Side-chain changes in a minibinder against cytochrome C

The target, cytochrome C from Hyphomicrobiales: MAWKWTARSLFAAAAVGGLTLMPLAAFTQVNAPSQKHEPYVPRLGDIMETMQLRHFKLWFSGRLGNWDLAEYELGQMRASFQDALTLYPGIPVADMSSMTEPARLIGEAIQEKNGPKFATAFKDMTDACNACHHSIGRGFIVVQVPTSSPFSNQSFAPPAK

The starting minibinder: SILDEMLEIVNEAYKPIVIEIFELQDIKKVGDDEKQKIIRKLIKESRILSKIYRELEKLKEKQ

Co-folded model of the target and the binder:
């Protein structure tokens, strides 16, 4: 009994001491100089990579008549255009502005649930993407109206309900 | 150069207009006819600035 309790008491004291040292380690972390976490600033190429995913999803959602998803994806694309303009002083605003009318017309087509109008405006947006790529010396980057979905893990059809 | 300064001035005047166009296009604001008129007017004005910018670029390339 004394042997067992003594050994257990020593282990309990070491474990309690280890647990009390955990507050000291946590206290040390709290008292350490606060490191400013700089916000992640995506590169323009990272924004454009995300834009490519939105371009795919916008097309298939609009083509299949999932107008709620099309609206969501168009909103995300507009946000990415704004981010590019805000974060990159060298962005060619003239070329980015060429997206504004196609984006407006896509938005109208979504609200009207107009498939042919959506397809036409989407093609105009795609042409504007390529015009910007050309103007920044990236004319070898050519986007097109999607022919097949790369997303085997997402349905673009309207949900059953 | 003077052309570089002019290009920067045009680009800085232009940027907030394009950002506002995208902001006003938010689908949650659909059904405001006055807002749609403003968006179309801003798009027209932005095209004028785009044309000025491109003419300045052409002049710079000739130097």
């Amino acid at each position: 009994m004394a042997w067992k309790w003594t050994a257990r008491s020593l282990f309990a004291a070491a474990a309690v001491g280890g647990l009390t040292l955990m507050p000291l380690a946590a206290f040390t972390q709290v008292n350490a100089p606060s490191q400013k976490h700089e916000p992640y600033v995506p590169r323009l190429g990272d924004i454009m990579e995300t834009m490519q995913l939105r371009h795919f999803k916008l097309w298939f959602s609009g083509r299949l008549g999932n107008w709620d998803l099309a609206e969501y994806e168009l909103g995300q694309m507009r946000a990415s255009f704004q981010d590019a303009l805000t974060l990159y002083p060298g962005i060619p605003v003239a070329d980015m502005s060429s997206m504004t009318e196609p984006a407006r017309l896509i938005g109208e087509a979504i609200q009207e649930k107009n498939g042919p109008k959506f397809a036409t405006a989407f093609k105009d947006m795609t042409d504007a993407c390529n015009a910007c790529h050309h103007s920044i010396g990236r004319g070898f980057i050519v986007v097109q109206v999607p022919t097949s979905s790369p997303f085997s893990n997402q349905s673009f059809a309207p949900p059953a309900k | 150069s003077i052309l570089d300064e002019m290009l920067e001035i045009v680009n800085e005047a232009y940027k907030p207009i394009v950002i506002e166009i995208f902001e006003l296009q938010d689908i949650k604001k659909v059904g405001d006819d006055e807002k749609q008129k403003i968006i179309r007017k801003l798009i027209k004005e932005s095209r004028i600035l785009s044309k000025i910018y491109r003419e300045l670029e052409k002049l710079k390339e000739k130097q």

Nothing was measured in a laboratory; all structures and effects on binding are a model's predictions.

1. The first mutant applied F22V+I39M+R54D to the starting design, the initial baseline. Binder Phe22 had rested against target Arg78, Phe81, Gln82, Met99 and Thr100, while binder Ile39 touched target Arg104 and binder Arg54 formed a salt bridge with target Asp95. Against the baseline, the mutant was predicted to lose on binding and was dropped. It could not be placed reliably on the target, so its contacts were unknown. Losing the aromatic ring or setting an acid near target Asp95 could each have been costly.

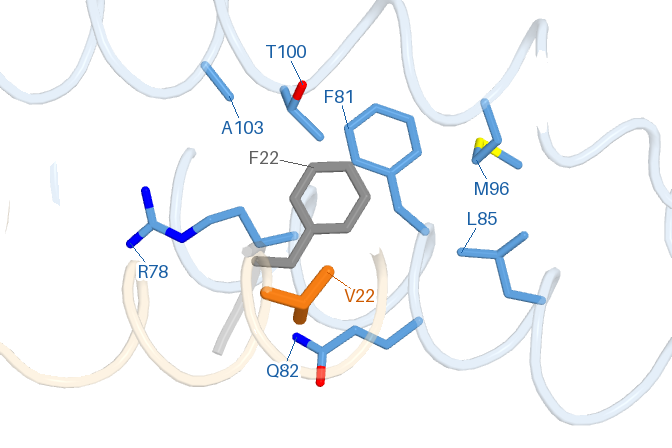
F22V, with the mutant laid onto the earlier pose, showing the old side chain in gray, the new one in orange and target residues, including Arg78, Phe81 and Thr100, in blue. Throughout, dashed lines are the polar contacts of just the one model drawn; the text counts only contacts that most of the models share.

2. Y14L replaced a tyrosine in the binder's first helix that lay against target Val93, Ala94 and Ser97 and hydrogen-bonded to that serine. In the model, the change improved binding greatly, and this mutant became the baseline. Binder Leu14 still touched target Val93 and Ala94, while binder Ser50 took over the hydrogen bond to target Ser97. A compact aliphatic side chain probably suited this small nonpolar patch better than a long aromatic one.

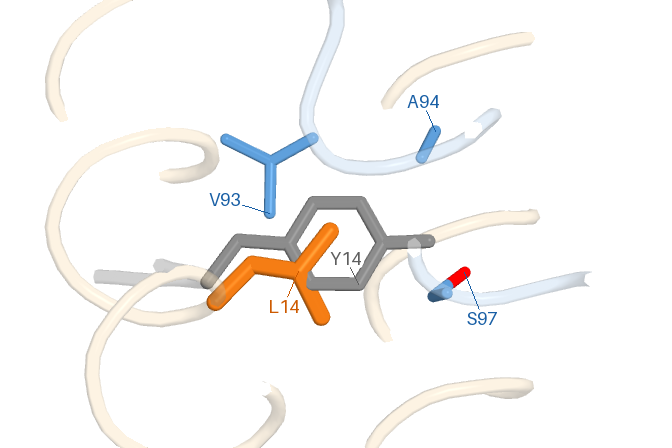
Y14L beside target Val93, Ala94 and Ser97.

3. D26Q removed the charge from binder Asp26, which had formed a salt bridge with target Arg78. The mutant was predicted to engage the target about as strongly as the baseline did, and it was not kept. The glutamine lay against target Gly75 and Arg78, hydrogen-bonding to the glycine's backbone and to the arginine. These neutral contacts apparently made up for the lost charge pair.

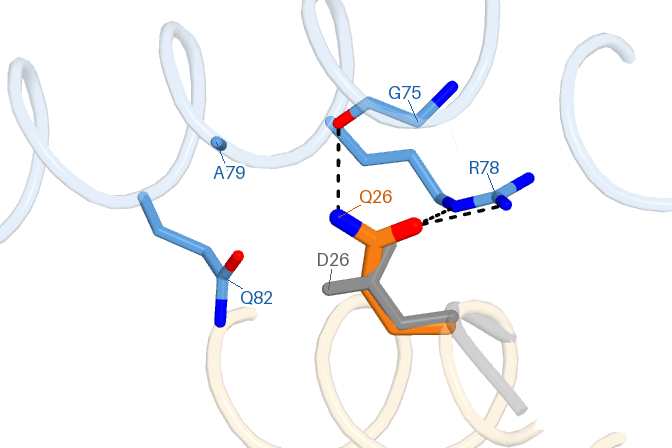
D26Q beside target Gly75, Arg78, Ala79 and Gln82.

4. F22D put an acid in place of the binder ring that sat among target Arg78, Phe81, Gln82, Met99 and Thr100. Predicted affinity decreased sharply, and the baseline stood. No dependable bound structure emerged. A short, charged side chain presumably could not replace the ring's broad nonpolar surface, even with an arginine nearby.

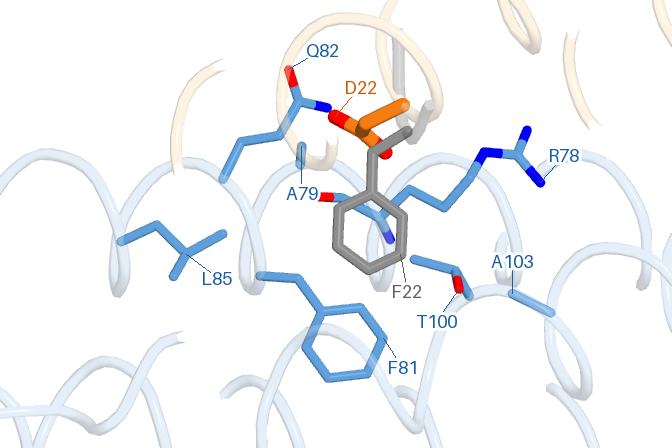
F22D, with the mutant laid onto the earlier pose, near target Arg78, Phe81, Gln82 and Thr100.

5. N11Q+E23K+S46A altered binder Asn11, which touched target Val93, and binder Glu23 and Ser46, which only grazed target Gln82 and Ser97, respectively. The mutant was predicted to beat the baseline on binding, and all three changes were carried forward. Each new residue kept much the same contact as its predecessor. Elsewhere, binder Ile43 reached target Glu101, while binder Val18 and Tyr53 drew away from target Val93 and Ala94. These shifts did not clearly explain the gain, and no single change could be credited.

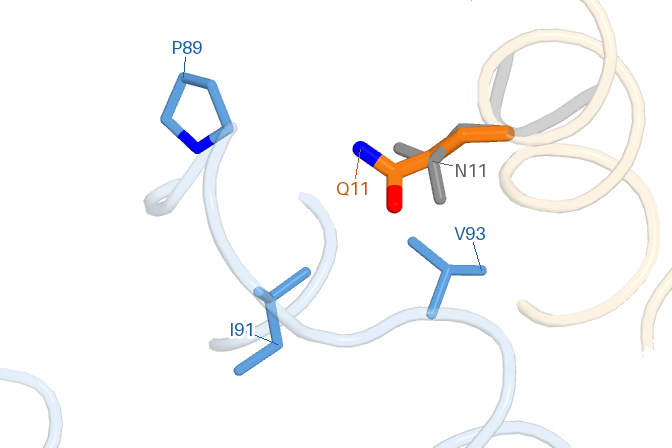
N11Q beside target Pro89, Ile91 and Val93.

6. R54K exchanged one basic residue for another where binder Arg54 had paired with target Asp95 and hydrogen-bonded to the backbone of target Ala94. The change made little difference to computed binding and was not adopted. Lysine kept the salt bridge without the backbone bond, and binder Tyr53 regained contact with target Ala94. The positive charge seemed to matter more than which side chain supplied it.

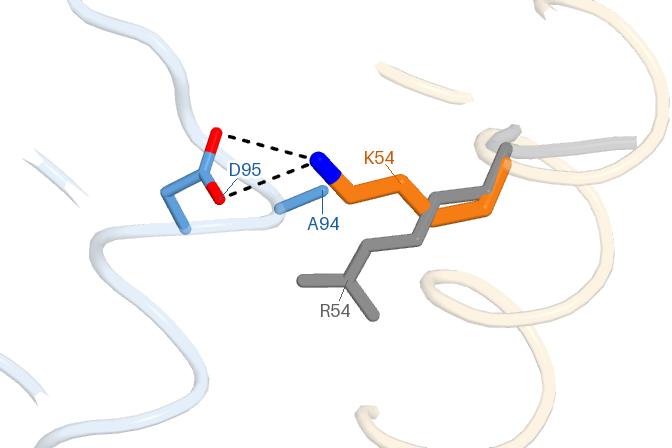
R54K beside target Ala94 and Asp95.

7. D26Y placed an aromatic ring at binder Asp26, the salt-bridge partner of target Arg78. The modelled mutant engaged the target far less strongly than the baseline did and was discarded. Tyrosine touched target Gly75 but had no hold on the arginine. Since glutamine had been tolerated here, the likely problem was giving up target Arg78 altogether, perhaps compounded by the ring's bulk.

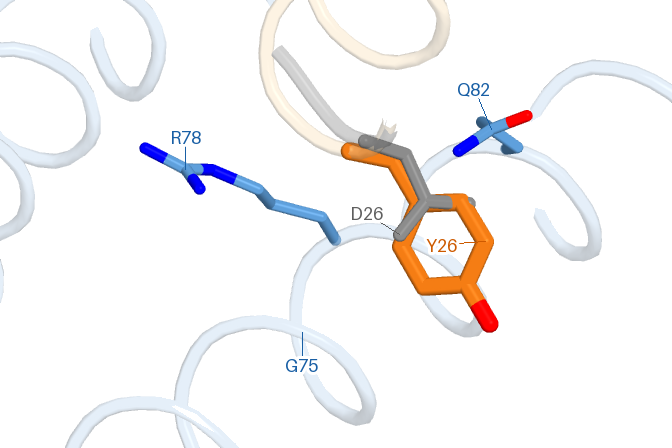
D26Y, with the old binder laid onto the new pose, near target Gly75, Arg78 and Gln82.

8. L14A+I19T+I39L changed three nonpolar binder residues: Leu14 against target Val93 and Ala94, Ile19 against target Leu85, and Ile39 against target Arg104. Expected affinity fell steeply, leaving the baseline in place. Binder Ala14 reached only target Val93, binder Thr19 merely brushed target Gln82 and Leu85, and binder Phe22 also lost target Leu85. Binder Leu39 kept the arginine contact. Thinner nonpolar packing probably outweighed the new hydrogen bonds from binder Gln11 to the target backbone.

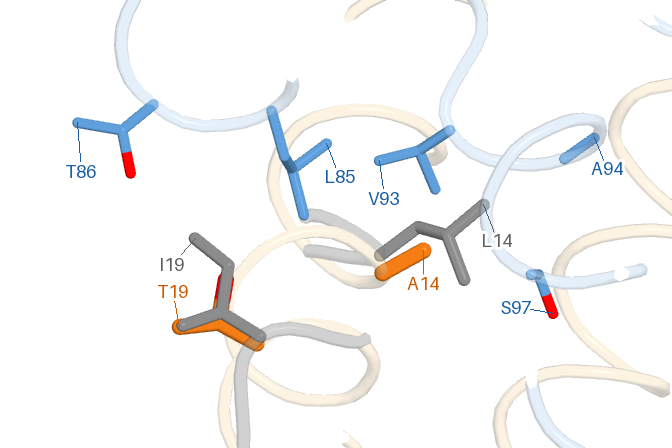
L14A and I19T near target Leu85, Val93 and Ala94.

9. I19V+K23R+S50Y involved binder Ile19, against target Leu85; binder Lys23, at the fringe of target Gln82; and binder Ser50, which touched target Ala94 and hydrogen-bonded to target Ser97. The prediction had this mutant losing to the baseline, so it was set aside. The valine and arginine preserved the earlier contacts, but the tyrosine gave up the serine's hydrogen bond, and binder Arg54 lost its bond to the backbone of target Ala94. Bulk at binder position 50 was a plausible cause, although it was not tested alone.

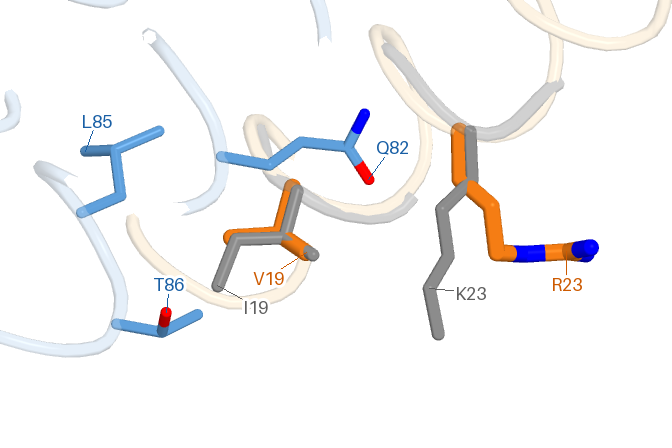
I19V and K23R near target Gln82, Leu85 and Thr86.

10. A46I enlarged binder Ala46, a second-helix residue that scarcely reached target Ser97. The change was predicted to impair binding severely, and alanine stayed. Isoleucine pressed against target Ser97 and Thr100, and binder Gln11 and Lys15 gained contacts, but binder Ile43 lost target Arg104. The branched side chain may have wedged the helices into a poorer fit, which would explain why added contact brought no benefit.

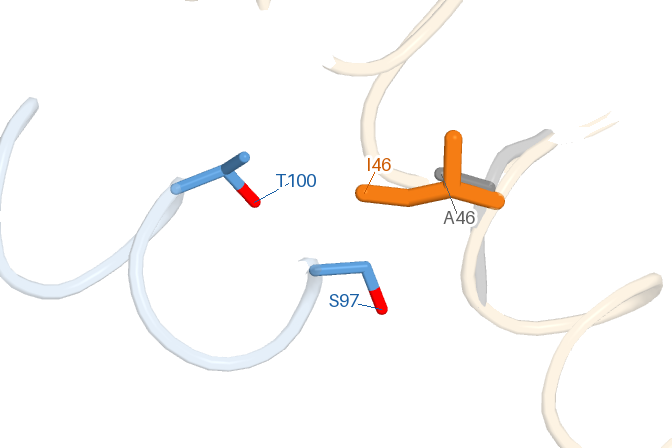
A46I beside target Ser97 and Thr100.

11. L14E+F22A+R47K replaced binder Leu14 on target Val93 and Ala94, binder Phe22 in its site around target Phe81, and binder Arg47 against target Glu101. This mutant was computed to hold the target far more weakly than the baseline did and went no further. Binder Glu14 hydrogen-bonded to target Ser97 but left target Ala94, while binder Ala22 and Lys47 made only glancing contacts. Emptying the aromatic site and charging the nonpolar patch probably both contributed.

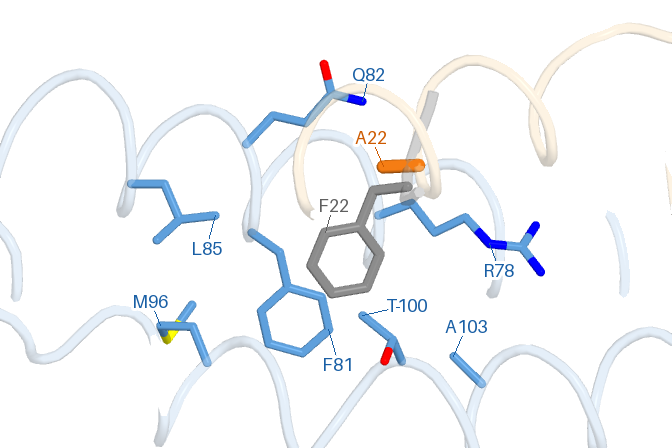
F22A near target Arg78, Phe81, Gln82 and Leu85.

12. F22W+Q25D+R54N changed the same binder ring, together with binder Arg54, the partner of target Asp95, and binder Gln25. That glutamine had touched target Arg78, Ala103 and Arg104, bonding through its own backbone to Arg78 and also to the backbone of target Thr100. Predicted affinity decreased, and the baseline was retained. Tryptophan occupied much the same site, but binder Asp25 lost the hydrogen bonds and binder Asn54 lost the salt bridge. Those polar losses could have accounted for the result, leaving the effect of tryptophan itself uncertain.

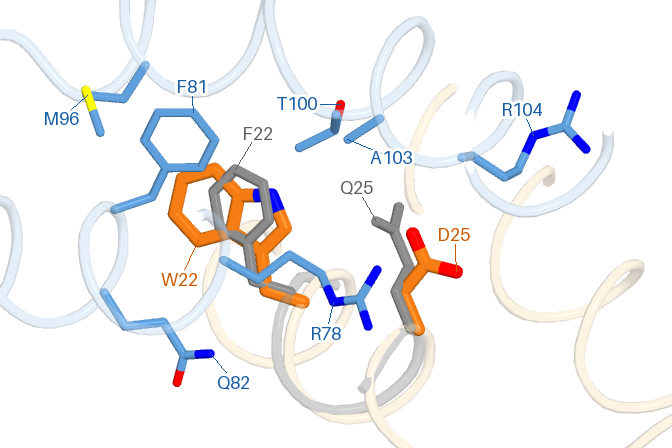
F22W and Q25D near target Arg78, Phe81, Thr100 and Arg104.

13. Q11N+F22L+D26Q altered binder Gln11 on target Val93, binder Phe22 in its broad site, and binder Asp26 opposite target Arg78. Against the baseline, the mutant came out behind in modelled binding and was not kept. Binder Asn11 and Gln26 hydrogen-bonded to the target backbone. Binder Leu22 retained target Arg78, Phe81 and Gln82 but fell short of target Leu85, Met99 and Thr100. Because D26Q alone had been neutral on an earlier baseline, leucine's shorter reach was a likely cause, though the reversal at position 11 may have contributed.

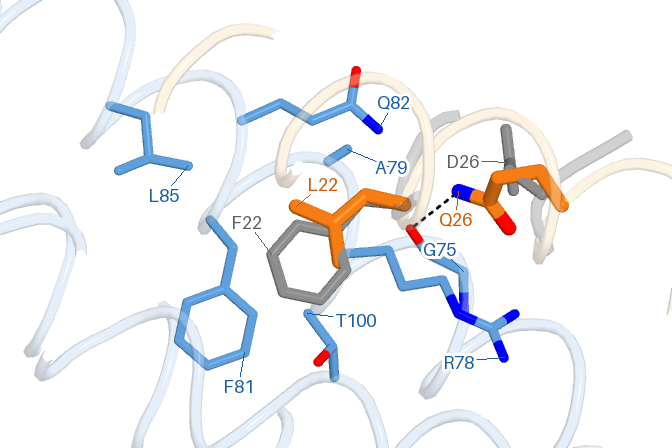
F22L and D26Q near target Gly75, Arg78, Phe81 and Leu85.

14. K23Q+Q25S+R40Y replaced binder Lys23 at the edge of target Gln82, binder Gln25 spanning target Arg78, Thr100, Ala103 and Arg104, and binder Arg40 against the like-charged target Arg104. The combination was expected to weaken binding and was dropped. Binder Ser25 held only target Arg78, binder Gln23 and Tyr40 made marginal contacts, and binder Ile39 slipped off target Arg104. Any relief of charge repulsion seemed too small to offset the lost packing and the lost bond to target Thr100.

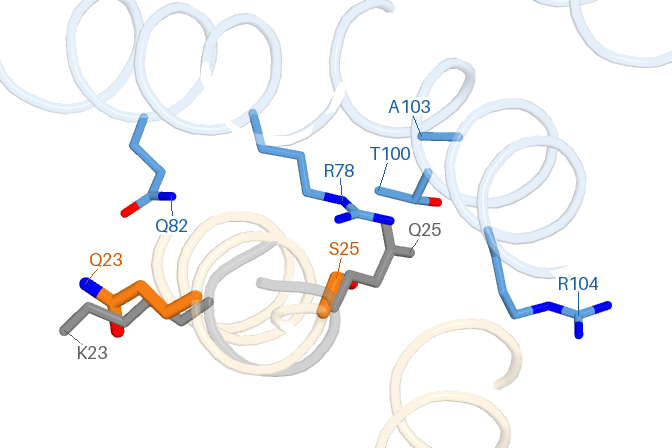
Q25S and K23Q near target Arg78, Gln82, Thr100 and Arg104.

15. D26N+Q36D+R54K changed binder Asp26, paired with target Arg78; binder Gln36, which skimmed target Arg104 and Glu108; and binder Arg54, bonded to target Ala94 and Asp95. The mutant was predicted to engage the target more strongly than the baseline did and took its place. Binder Asn26 hydrogen-bonded to target Arg78 and the backbone of target Gly75, binder Lys54 kept the salt bridge, and binder Asp36 made no lasting contact. Binder Val30 and Tyr53 also settled against target Gln111 and Ala94, respectively. R54K alone had been neutral, which pointed toward the other two changes or the combination, without singling out either.

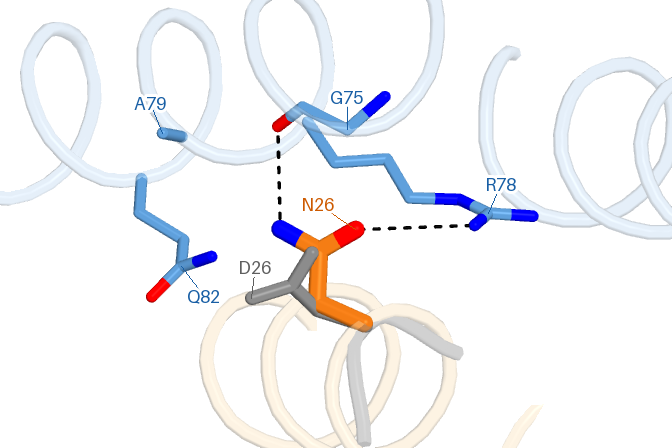
D26N beside target Gly75, Arg78, Ala79 and Gln82.

16. L14R introduced a long, basic side chain where binder Leu14 lay on target Val93 and Ala94. Computed affinity dropped greatly, and leucine was retained. The mutant's position on the target was too uncertain to read contacts from. Arginine was probably too large and too polar for this patch.

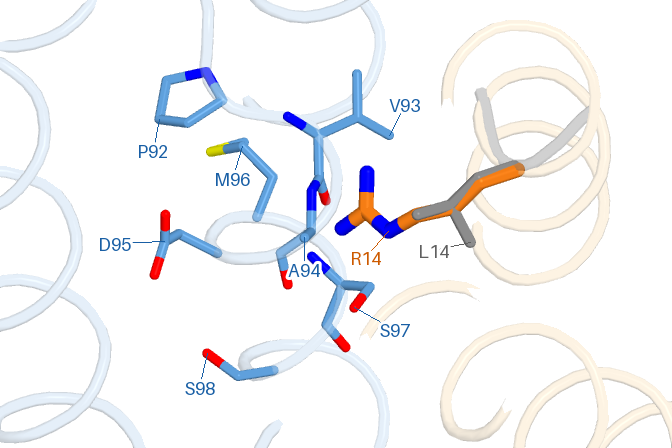
L14R, with the mutant laid onto the earlier pose, near target Val93, Ala94, Asp95 and Ser97.

The best design overall was mutant 15, which carried N11Q+Y14L+E23K+D26N+Q36D+S46A+R54K and was predicted to bind far better than the start, with a confidently modelled interface. Its sequence: SILDEMLEIVQEALKPIVIEIFKLQNIKKVGDDEKDKIIRKLIKEARILSKIYKELEKLKEKQ

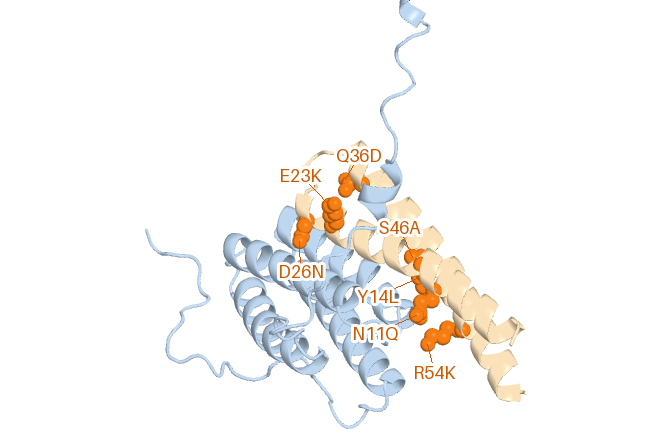
The whole final complex, with the target in pale blue, the binder in pale orange and the side chains that differ from the start as orange spheres.

Against this target, the predictions favored a binder anchored by nonpolar residues on its first helix: leucine at position 14 on target Val93 and Ala94, and phenylalanine at position 22 in the site around target Phe81, Leu85 and Thr100. Every mutant that replaced either fared worse, although many carried other changes too. Isoleucine at binder position 19 appeared to support this packing.

Around those anchors, the predictions favored glutamine at binder position 25, long enough to reach the backbone of target Thr100, and a modest polar residue at position 26, such as asparagine, able to bond to target Arg78. On the binder's second helix, they favored small residues at positions 46 and 50, facing target Ser97, and lysine or arginine at position 54, facing target Asp95. They argued against charge at either anchor, shorter side chains at positions 22 and 25, and bulk at positions 26, 46 and possibly 50. Extra hydrogen bonds from binder position 11 to the target backbone appeared in several losing mutants, so they were no sign by themselves of better predicted binding.